Minibinder variants against a LysR family transcriptional regulator

The target is a DNA-binding LysR family regulator from Actinomycetes, possibly a single domain of it: MIGELAEHHPGVSIEVLEHEPEEALRLLAADEVALALTYDYNLAPHAVGTAVETRPLWSTPWGLGVRSEEAKALGGKDGAADAATIFTAFGKHHWIGNSRNIADETVLRIIASIAGFEPDMRHQSDSLDLVEELILARLGVGLLPMDRPACSVITILPLHHPDLRLRAYARTRSGHSGWPALALVLERLGRKA

The starting design is a 63-residue minibinder: MKIYYNRLSEDVIEVIIEFDDGAVLTFEFYDDYVLFDLEGPLYGNAYAIKVDYENKDTPFVER

The site centres on the target's strand segments S13–H19 and A34–Y39, which pair with the binder's fifth strand, A46–D52. Around them lie the target's R55, L57 and W58, and a helix bearing L182, V185 and L189. All structures and binding outcomes here are computational estimates, and none has been measured. Changes are always in the binder, and each variant is made from and compared with the template, the best design up to that point.

L35Y with P59K leaves the modelled interface about as good as before. On the fourth strand, the binder's L35 only grazes target V185 and L189, and tyrosine grazes A183 instead. The loop proline rests against target W179 and L182, whereas lysine finds no steady partner. The binder shifts and gains contacts with target L184 and E18, which may offset the loss. The starting design remains the template.

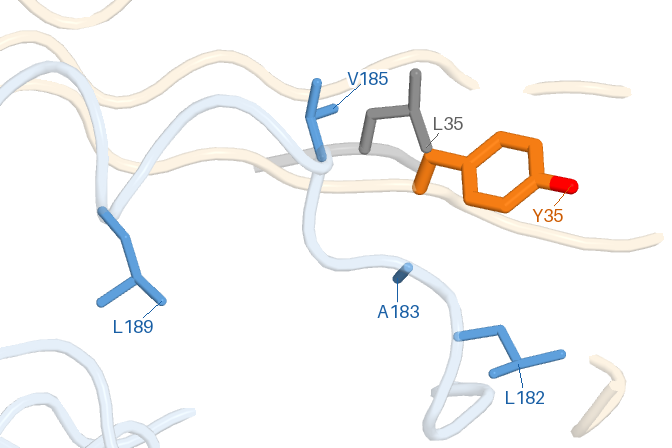
L35Y near target L182, A183, V185 and L189, with the old side chain gray, the new one orange and target residues blue. The close-ups each come from a single predicted structure, whose polar contacts are dashed; the text follows the consensus of the predictions, so the two can differ.

I13M with V61W makes no appreciable difference to predicted affinity. On the second strand, methionine trades isoleucine's contacts with target P10 and V12 for H9. On the sixth, valine lies against target L182, V185 and L186, while the much larger tryptophan only brushes D31. The binder again shifts, and its V34 and L35 take up contacts with that target helix. Neither change is kept.

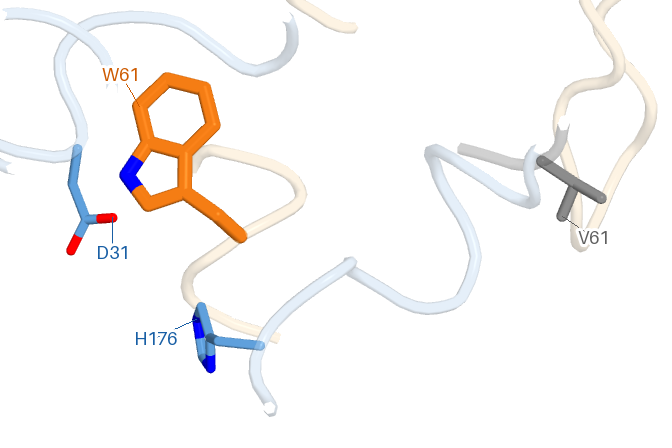
V61W with target D31 and H176, the old binder laid onto the new pose.

I13V alone is level with the template by the score. The shorter side chain leaves target P10 and V12 and just reaches H9, while the binder's G40 and P41 engage target W58. Isoleucine's contacts here seem dispensable, but the template stays as it is.

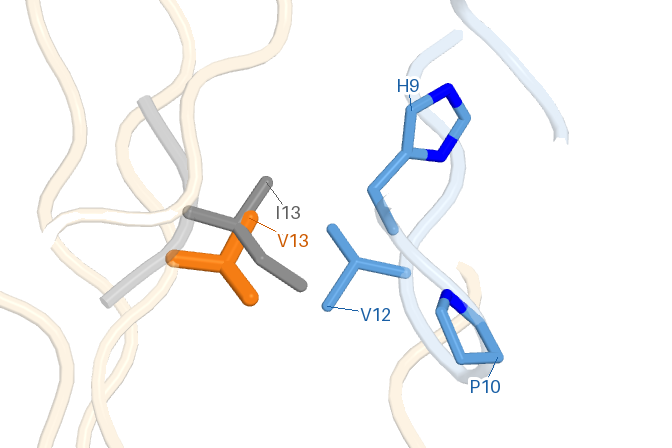
I13V beside target H9, P10 and V12.

I49K is expected to reduce affinity sharply. In the middle of the pairing strand, isoleucine forms backbone hydrogen bonds with target A34 and L35 and sets its side chain against target L35 and L37. With lysine, the binder cannot be placed reliably at all. The likely reason is the cost of burying a charge among leucines, so isoleucine stays.

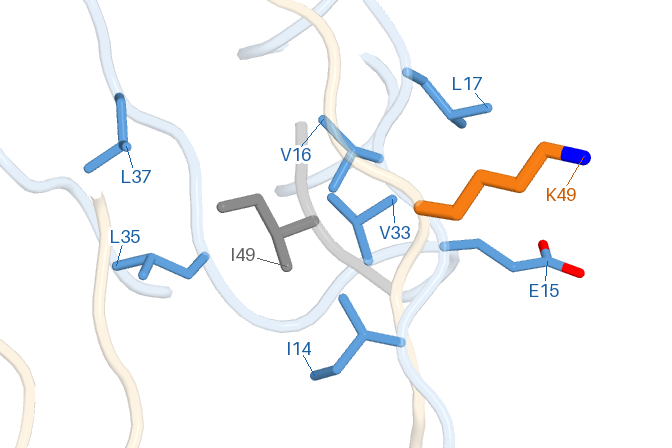
I49K amid target I14, V16, L35 and L37, the variant laid onto the earlier design's pose.

M1K with F36T is expected to be a weaker binder and is dropped. The N-terminal residue touches target V16 either way. The fourth-strand phenylalanine covers target L35 and A170, whereas the small, polar threonine meets L184 instead. Losing that hydrophobic cover is a plausible cause, though the two changes are not separated.

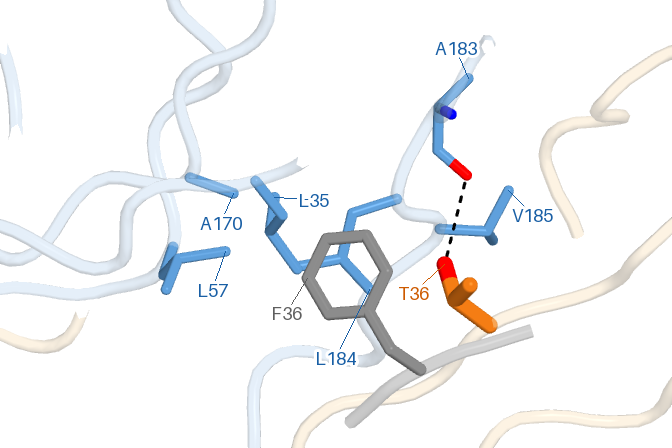
F36T with target L35, A170 and L184.

With G44S and D52F, the modelled interaction gets weaker. The loop glycine makes a backbone hydrogen bond to target Y39, which serine replaces with glancing contacts around Y39, W62 and L128. Glycine may permit a backbone shape that serine resists. At the end of the pairing strand, phenylalanine keeps aspartate's backbone bond to target S13 and adds side-chain contact. Either change could be responsible, and both are discarded.

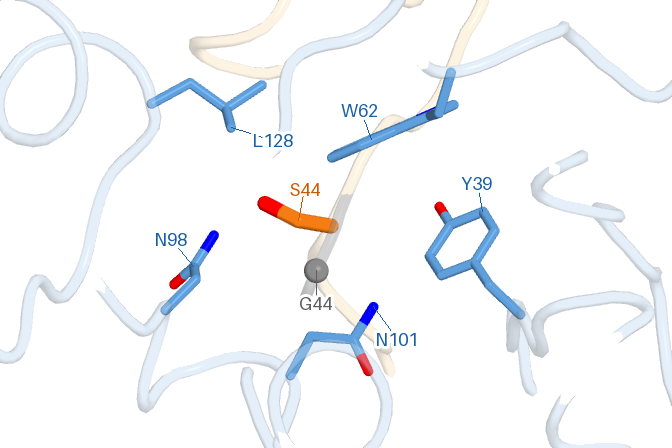
G44S near target Y39, W62, N101 and L128.

I13T with E62N is expected to enhance affinity. Threonine touches target H9 in place of P10 and V12. Near the binder's C-terminus, glutamate only skims target P56, L57, L186 and L189, while asparagine lies against R55, hydrogen bonds to it and makes a backbone hydrogen bond to R191. The binder also gains contacts with target T172, W58 and H176. The firmer attachment at position 62 may explain the gain, although neither change is tested alone. This variant becomes the template.

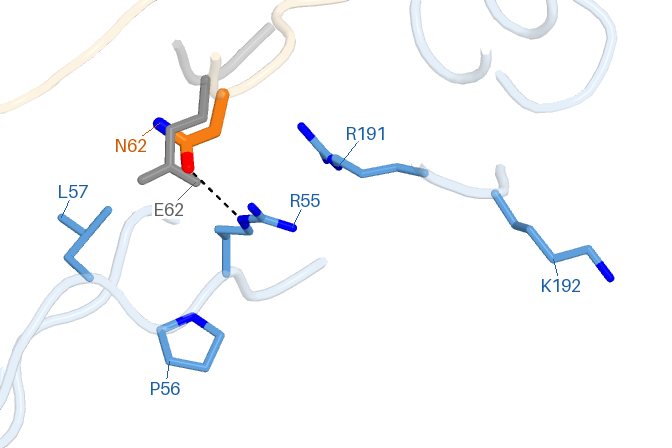
E62N with target R55, P56, L57 and R191.

With Y33R and P59E, the modelled interface deteriorates. The binder's loop residues Y33 and P59 rest on target V185 and on H176 and W179, respectively, and neither charged replacement holds a steady contact. Binder L25, F27 and F36 also lose target L35. Rings seem to suit this largely nonpolar surface better, and the template keeps both.

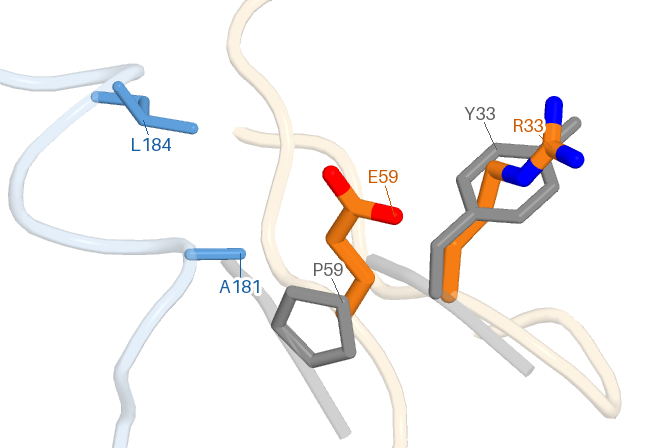
P59E and Y33R with target A181 and L184, the old binder laid onto the new pose.

L25M with Y47V is inferior by the score and is set aside. On the third strand, methionine keeps leucine's contact with target L35 and adds L37. On the pairing strand, valine preserves the backbone bond to target L37 and touches that residue, but loses tyrosine's reach across V16 and E18. That lost coverage may matter, though the pair of changes leaves it uncertain.

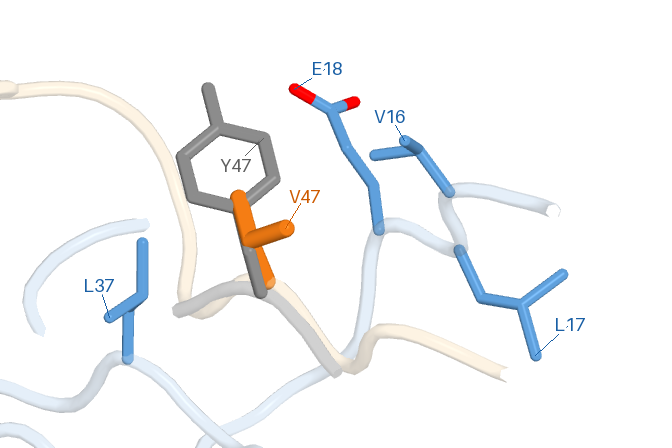
Y47V beside target V16, L17, E18 and L37.

P59E on its own is expected to be a weaker binder. Glutamate retains proline's contacts with target H176 and W179 and adds L182, but the binder's N62 loses its hydrogen bonds to target R55 and R191. Proline may help position the terminal strand. Since the earlier P59K variant holds level, the acidic side chain could instead be the problem. Proline is retained.

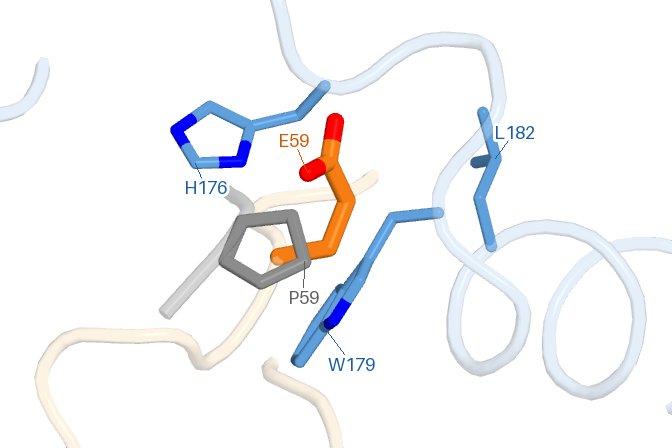
P59E against target H176, W179 and L182.

D52K with V61M makes the modelled interaction weaker, and neither is adopted. Lysine keeps the backbone bond to target S13. Methionine loses valine's light contacts around target L182, V185 and L186, and binder L25 and F36 come away from target L35 and T172. The contacts do not single out either change.

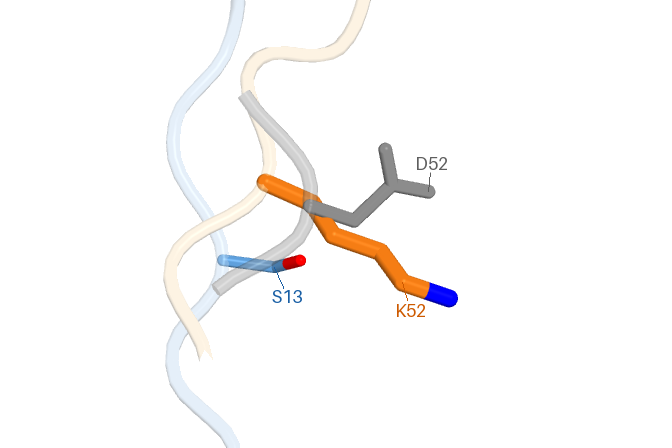
D52K next to target S13.

G40A is expected to reduce affinity, so glycine stays. Both residues only brush target W58 from their loop, but with alanine, binder A46 moves from target T38 to Y39 and binder N62 loses its hydrogen bond to target R55. The extra methyl group may restrict the loop leading into the pairing strand.

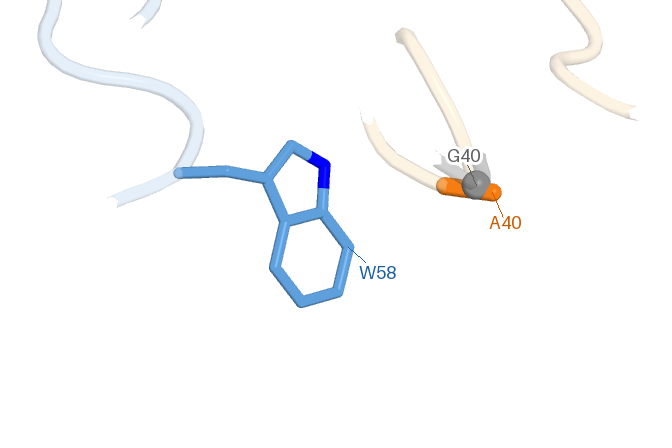
G40A beside target W58.

With L38A, the modelled interface improves. At this fourth-strand position, alanine still touches target L57, as leucine does. Binder F19, L25 and Y43 gain contacts with target V16, L37 and D147, while those with target W58 and T60, and one with L35, lapse. A smaller side chain perhaps lets the surrounding surfaces settle together. Alanine is carried into the template.

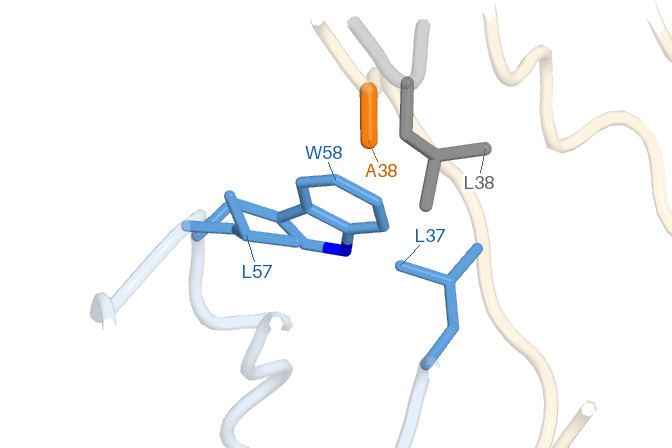
L38A with target L37, L57 and W58.

D52T is inferior by the score and is not kept. The backbone bond to target S13 survives, though binder I49 loses target V16, and binder Y33 and V61 lose target V185. The local contacts do not explain the result. Still, every variant that replaces this aspartate fares worse in the predictions, and here it is the only change.

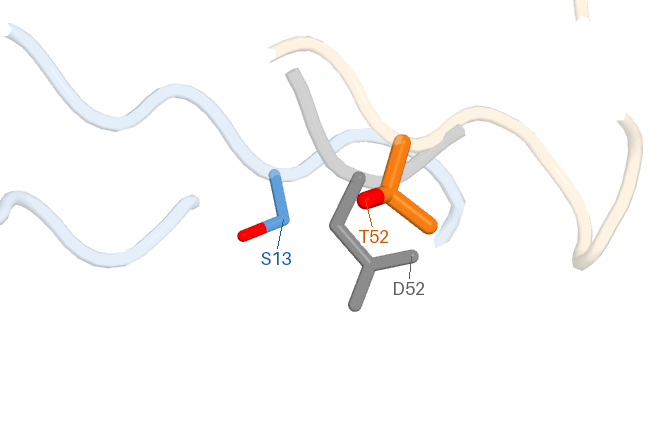
D52T next to target S13.

F27M with N62L is expected to be a stronger binder. On the third strand, phenylalanine grazes target L35, and methionine grazes both I14 and L35. Leucine gives up asparagine's hydrogen bond to target R55 but lies against R55 and L57 and keeps the backbone bond to R191. Nonpolar contact with the leucine and the arginine's aliphatic stem may repay the lost bond, although the credit cannot be divided between the changes. Both are kept.

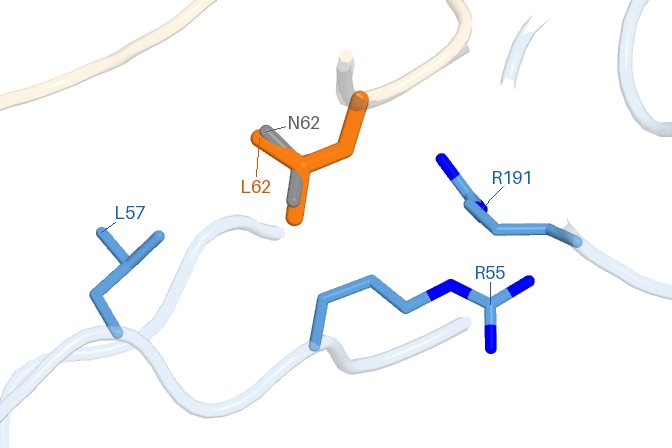
N62L with target R55, L57 and R191.

This variant is the best overall. It differs from the start by I13T, F27M, L38A and E62L, has a confidently modelled interface and is predicted to be a far stronger binder: MKIYYNRLSEDVTEVIIEFDDGAVLTMEFYDDYVLFDAEGPLYGNAYAIKVDYENKDTPFVLR

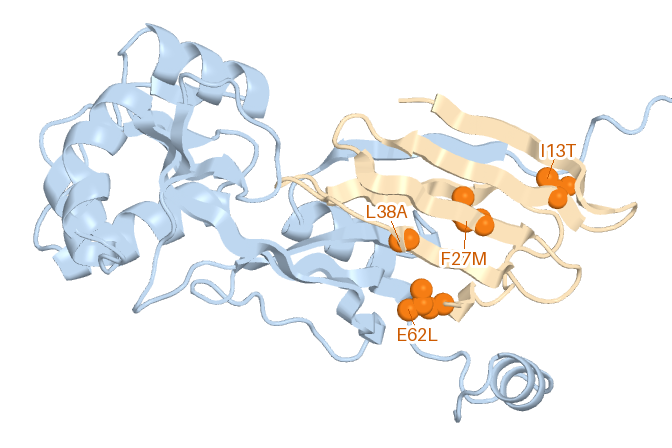
The final complex, with the target pale blue, the binder pale orange and side chains that differ from the start as orange spheres.

For this target, the predictions favor a binder strand, A46–D52, that pairs with both the target's S13–H19 and A34–L37 segments. The clearest requirement is a hydrophobic side chain at binder position 49, facing target V16 and L35, where a charge should be avoided. Variants that each carry a second change also suggest keeping aromatic residues at binder positions 33, 36 and 47, against target V185, A170 and E18, respectively.

Elsewhere on the binder, the predictions favor alanine over leucine at 38, glycine at 40 and probably 44, aspartate at 52, and proline over glutamate at 59. The better designs have an uncharged residue at 62 that reaches target R55, with leucine in the best one, while position 13 tolerates several side chains. Added contacts alone are a poor guide, since several variants gain them and are still predicted to bind more weakly.